# Reshaping a minibinder against a DUF3224 protein

The starting design is a helical, 63-residue minibinder lying across the strands of its target, a DUF3224 domain-containing protein from Actinomycetes.

Starting design: MKEVYKKAKKKLTKKEFRDFRFLSMMFQPPGSDYDEDGDNLSENAQEFLKKQMKKLLKKAKER

Target: MPSAESTFQVQDYESVEWSPEITTGLPTGHAHIRKAFTGALSGRAIAQFSYSYDGESNTGTFVALESIEATLDGRQGSFNVVHSSTVQGGAVGPSRSDYLRIVPGSGTGALRGISGDGALWVESDGTHRIRLDYEIPDPPA

On the binder's second helix, Asp19 hydrogen-bonds to target Ser15 and Tyr51, while Phe22, Met25 and Met26 cover an aromatic patch formed by target Phe49, Tyr51, Tyr53 and Phe62. The following binder loop meets the target's loops, and the third helix runs beside target Val10 to Tyr13.

All structures and binding effects here are computed, not measured. Each round alters the working design, the best so far.

## Round 1

Does K15F help, hurt or leave predicted binding alone?

Result: It is about neutral and is not kept. On the second helix, lysine's hydrogen bonds to target Ser15 and Val16 give way to glancing contacts, suggesting those bonds contribute little.

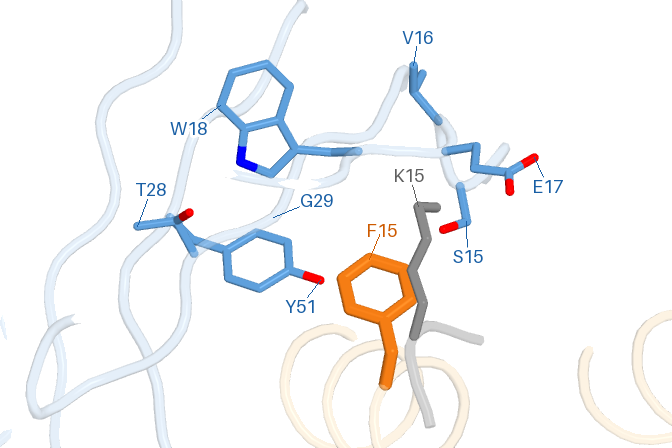
K15F near target Ser15, Val16 and Trp18, with the old side chain gray, the new one orange and target residues blue. Each close-up shows one of several predicted models, with close polar atoms joined by dashes; the discussion ignores those that don't recur across predictions.

## Round 2

Only variants with better predicted binding advance. Does S32D with N44K qualify?

Result: It qualifies, and both changes enter the working design. Binder loop residue 32 loses its backbone hydrogen bond with target Val92, and residue 44 makes no lasting contact either way. Elsewhere, binder Lys9 gains a salt bridge to target Glu56, and binder Arg21 a hydrogen bond to target Gly55, so the benefit may be indirect.

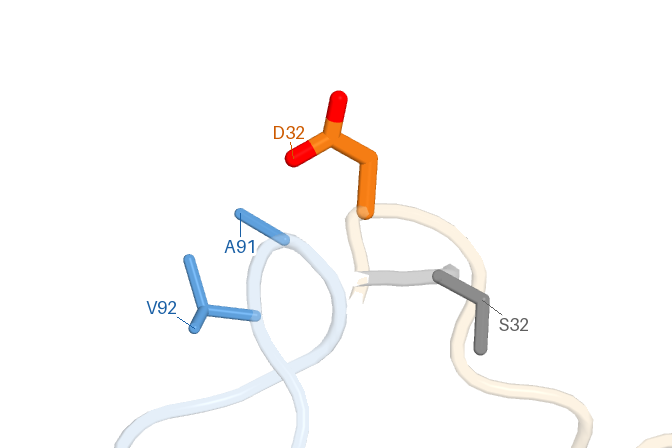
S32D beside target Ala91 and Val92.

## Round 3

Is modelled binding stronger or weaker with Q28Y?

Result: Weaker. The binder's loop glutamine only grazes target Val122, and the variant cannot be placed reliably, so contacts leave the loss unexplained.

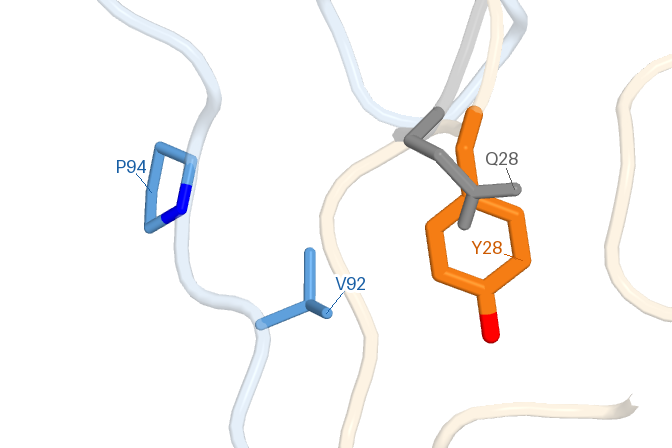
Q28Y near target Val92 and Pro94.

## Round 4

Would R21N, F22N, L23I and P29K together tighten or loosen the predicted grip?

Result: Loosen it. The original residues touch target Gly55, the aromatic patch, Tyr13 and Ser124, respectively. Small, polar asparagine probably covers the patch poorly, but the variant's placement is uncertain and no change is isolated.

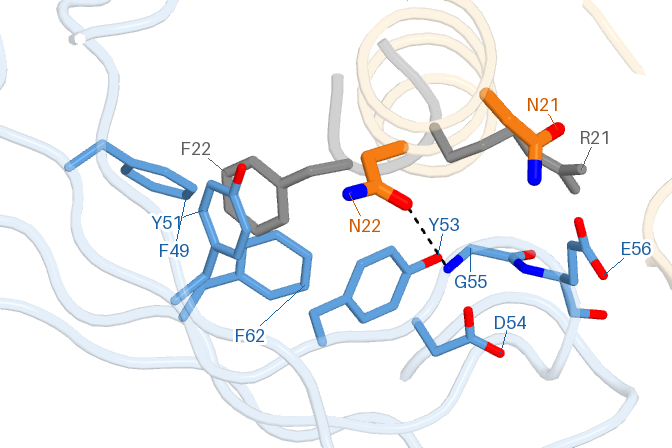
F22N and R21N near target Phe49, Tyr51, Tyr53 and Gly55.

## Round 5

Does D19M with F22I improve computed recognition of the target?

Result: No, it worsens greatly, leaving no dependable bound arrangement. Methionine cannot reproduce aspartate's side-chain hydrogen bonds to target Ser15 and Tyr51, and isoleucine offers the aromatic patch no ring. Either loss could matter.

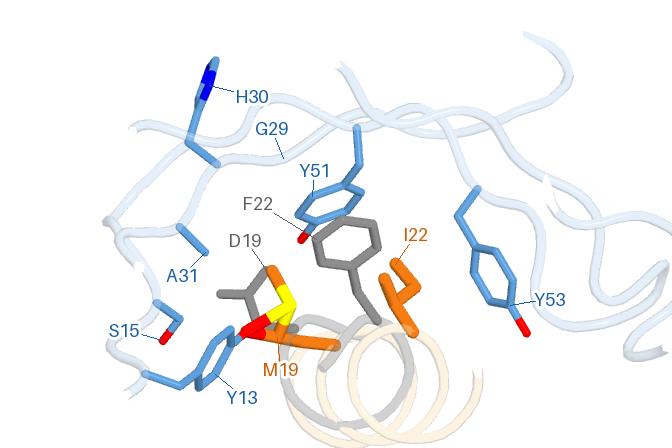
D19M and F22I near target Tyr13, Ser15, Tyr51 and Tyr53.

## Round 6

Should M25F be avoided?

Result: Yes, predicted binding drops. The ring keeps target Tyr53 and reaches Val87, Gly93 and Pro94, but gives up Phe62, while binder Arg21 releases target Gly55. These losses may outweigh the added reach.

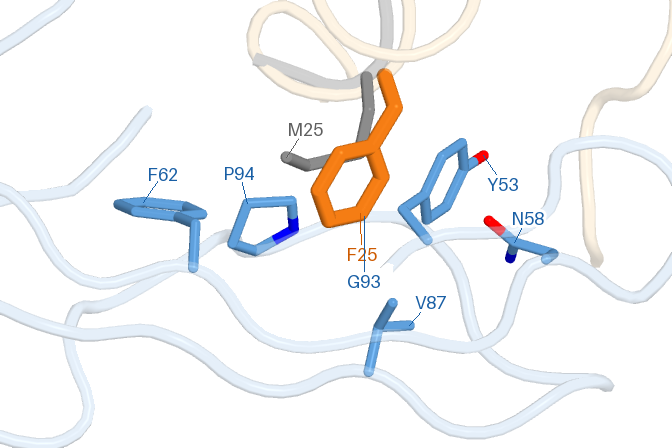
M25F among target Tyr53, Phe62, Val87 and Pro94.

## Round 7

How does L23Y with P29N rate: helpful, harmful or neutral?

Result: Harmful to modelled binding. Binder Leu23 rests against target Tyr13, and binder Pro29 against target Ser124. Crowding or a floppier loop could be responsible, though the new geometry is uncertain.

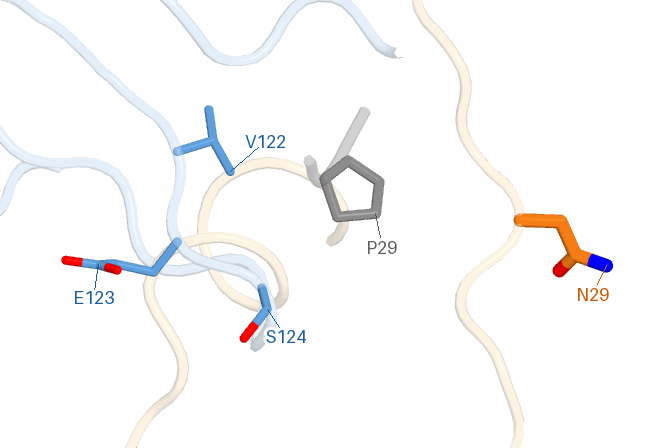
P29N, laid onto the earlier design's pose, near target Val122, Glu123 and Ser124.

## Round 8

Does Y34K with F48M earn a place in the working design?

Result: It does not; expected binding falls. Binder Tyr34 hydrogen-bonds to target Gly55 and touches Asn58, while binder Phe48 covers target Val10 and Gln11. Removing both rings may weaken separate footholds, but no trustworthy placement emerges.

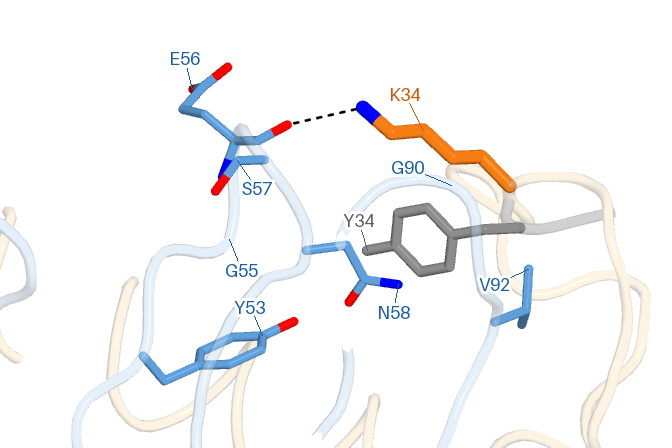
Y34K near target Gly55, Asn58 and Gly90.

## Round 9

Which word fits predicted binding after E16Q, F20G, F27I and P30M: stronger or weaker?

Result: Much weaker, with no convincing fit. Binder Phe27 normally meets target Val10 and His128, and binder Pro30 meets target Glu123 and Ser124. Binder Glu16 and Phe20 adjoin target Tyr13, where glycine might also destabilize the second helix. These effects cannot be separated.

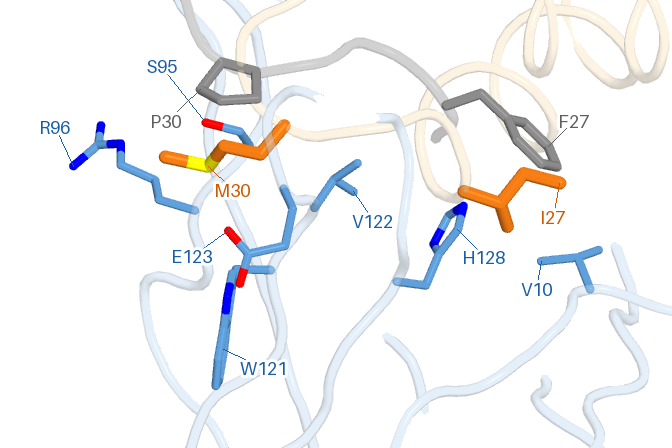
P30M and F27I, laid onto the earlier design's pose, near target Val10, Glu123 and His128.

## Round 10

Would R18E with F22L tighten or loosen the modelled hold?

Result: Loosen it. The changes reverse a charge beside target Pro27 and Tyr51 and remove the ring facing the aromatic patch. Leucine may be an inadequate substitute, but the new contacts are unresolved.

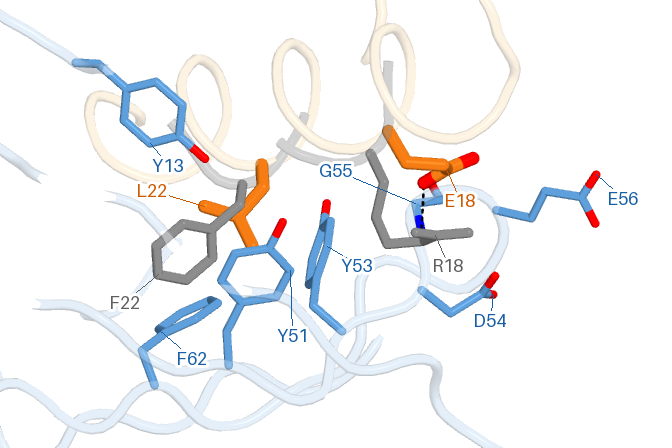
F22L and R18E near target Tyr51, Tyr53 and Phe62.

## Round 11

Do R18E, F27L, E36S and K55E improve predicted recognition?

Result: No, it worsens. The binder shifts: residue 18 only skims the target, residue 27 leaves target Val10 and His128, and residue 36 loses its faint contacts. K55E removes the salt bridge to target Asp12, plausibly adding repulsion. New contacts from binder Tyr5 and Arg21 apparently fail to compensate.

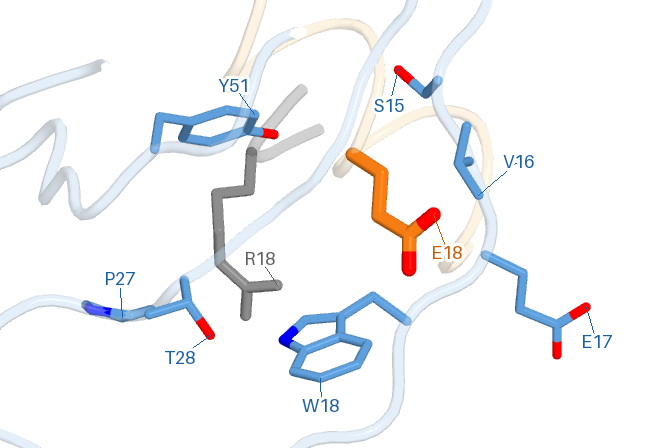
R18E near target Trp18, Pro27 and Tyr51.

## Round 12

Should the combination K9R, Q28S, P30Y and F48L be avoided?

Result: Yes, computed binding drops sharply. The replaced residues touch target Glu56, the Val122 to Ser124 stretch, Val10 and Gln11. Lost loop rigidity or reduced third-helix packing could contribute, but there is no reliable complex to interpret.

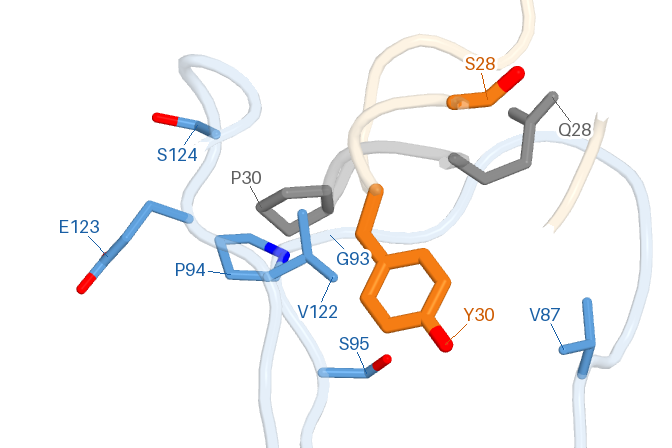
P30Y and Q28S near target Pro94, Val122 and Ser124.

## Round 13

Is Q28R predicted to help, hurt or do neither?

Result: Hurt. Where glutamine brushes target Val122, arginine hydrogen-bonds to the target's Gly90 backbone and lies against Ala91 and Val92. However, binder Lys15 and Asp19 lose contacts, so the local gain may carry a cost elsewhere.

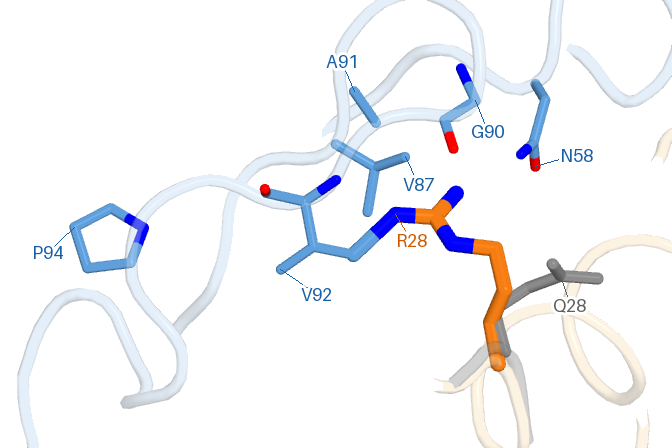
Q28R beside target Gly90, Ala91 and Val92.

## Round 14

Does Q52H make the cut?

Result: It does; predicted binding rises, and the working design adopts it. On the third helix, glutamine's light touch becomes histidine packing against target Tyr13, plausibly because one ring suits another. Binder Asp19 and Phe22 also gain contacts with that tyrosine, although binder Lys15 and Asp19 lose others.

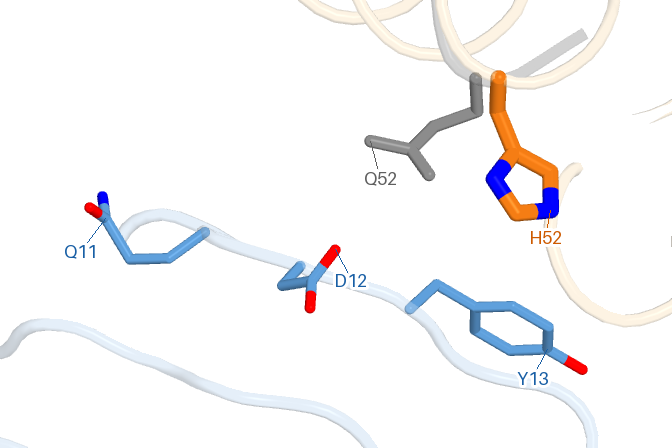
Q52H beside target Gln11, Asp12 and Tyr13.

## Round 15

Is expected binding stronger or weaker with F22E?

Result: Far weaker. The binder shifts, and glutamate retains target Tyr13 but loses Phe49, Tyr51, Tyr53 and Phe62. A carboxylate is costly to strip of water, which probably makes it unsuitable for this aromatic surface.

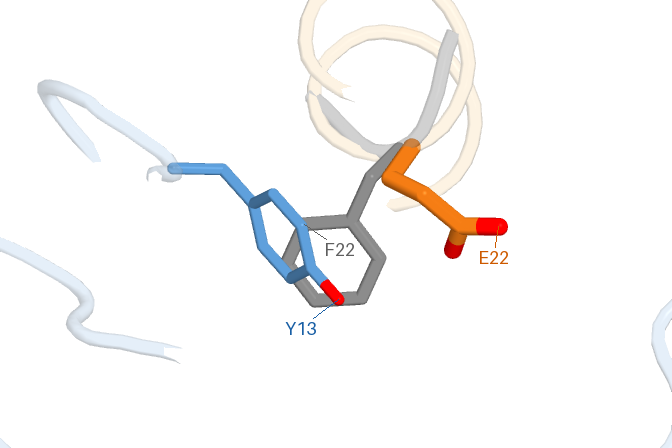
F22E beside target Tyr13, with the old binder laid onto the new pose.

## Round 16

Would Q28Y, made in the current working design, tighten or loosen the predicted grip?

Result: Loosen it. Glutamine now rests against target Val92, whereas tyrosine merely grazes target Val122. Binder Phe48 also loses target Tyr13, so the larger side chain seems to yield less packing.

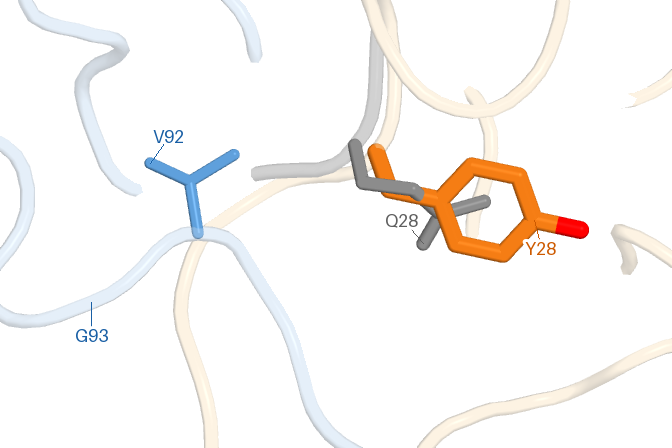
Q28Y near target Val92 and Gly93.

## Round 17

Do R18N, M25W, M26V and K51R improve modelled recognition?

Result: Yes, and all join the working design. Binder Trp25 keeps target Tyr53 and Phe62 while adding Ser85, Thr86, Val87, Gly93 and Pro94. Its larger ring may span surfaces that phenylalanine cannot. Binder Asn18 trades target Pro27 for hydrogen bonds to the Tyr53 and Gly55 backbone. Binder Val26 keeps target Ile33 but loses Phe49, and binder Arg51 has no stable partner. No single change can claim the gain.

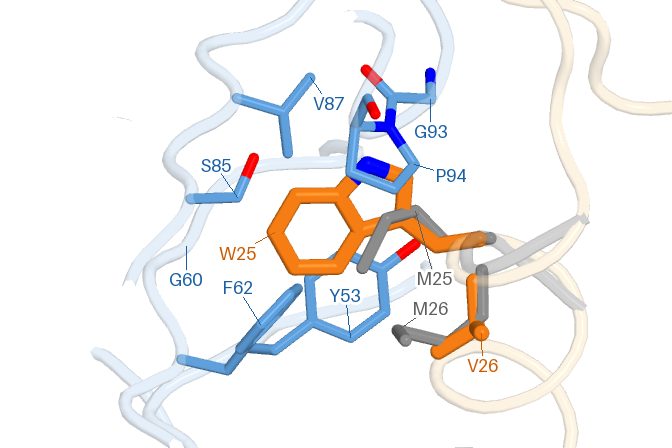
M25W and M26V with target Tyr53, Phe62, Val87 and Pro94.

## Round 18

Should F48W be avoided?

Result: Yes, predicted binding falls. Tryptophan gains a hydrogen bond to the target's Val10 backbone but loses Gln11, and binder Pro30 leaves target Glu123. Phenylalanine may fit this strand better.

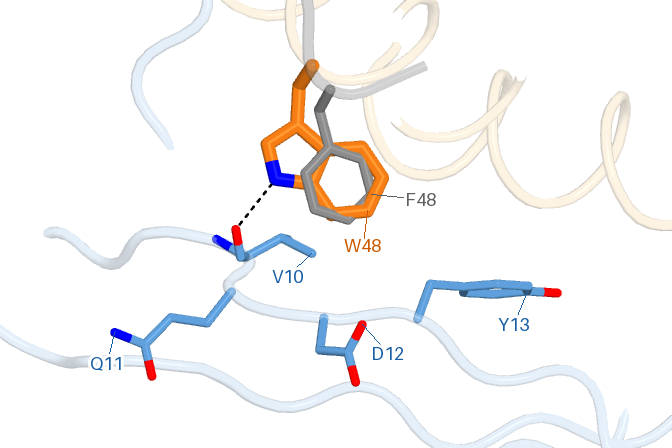
F48W along target Val10 to Tyr13.

## What this target wants

The best design comes from round 17 and is predicted to bind far better than the start. It carries R18N, M25W, M26V, S32D, N44K, K51R and Q52H.

Final design: MKEVYKKAKKKLTKKEFNDFRFLSWVFQPPGDDYDEDGDNLSEKAQEFLKRHMKKLLKKAKER

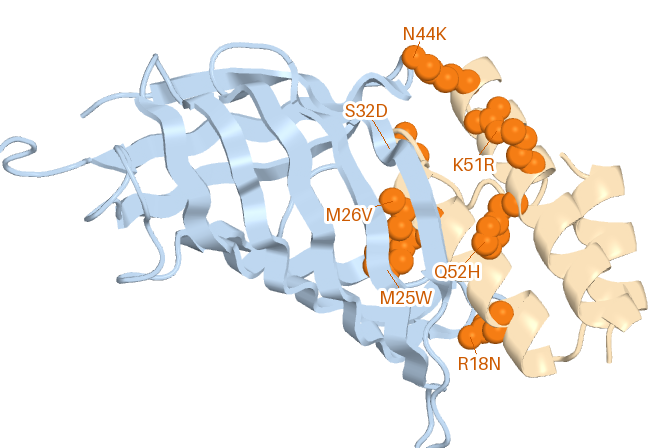
The final complex, with the target pale blue, the binder pale orange and side chains that differ from the start as orange spheres.

The predictions favor an aromatic center, with binder Phe22 on the target's aromatic patch and Trp25, tested only alongside other changes, stretching from target Phe62 to Pro94. Beside them, binder Asn18 and Asp19 supply short, hydrogen-bonding side chains. The third helix does best with moderately sized rings, Phe48 and His52, against target Val10 to Tyr13. At the edges, binder Tyr34 meets the target's loops, and binder Lys9 and Lys55 pair with target Glu56 and Asp12.

The predictions disfavor glutamate at binder position 22, phenylalanine at 25, tyrosine or arginine at 28, and tryptophan at 48. Every combination replacing binder Phe22, Leu23, Phe27, Pro29 or Pro30 also fares worse, though the blame there cannot be assigned to one change.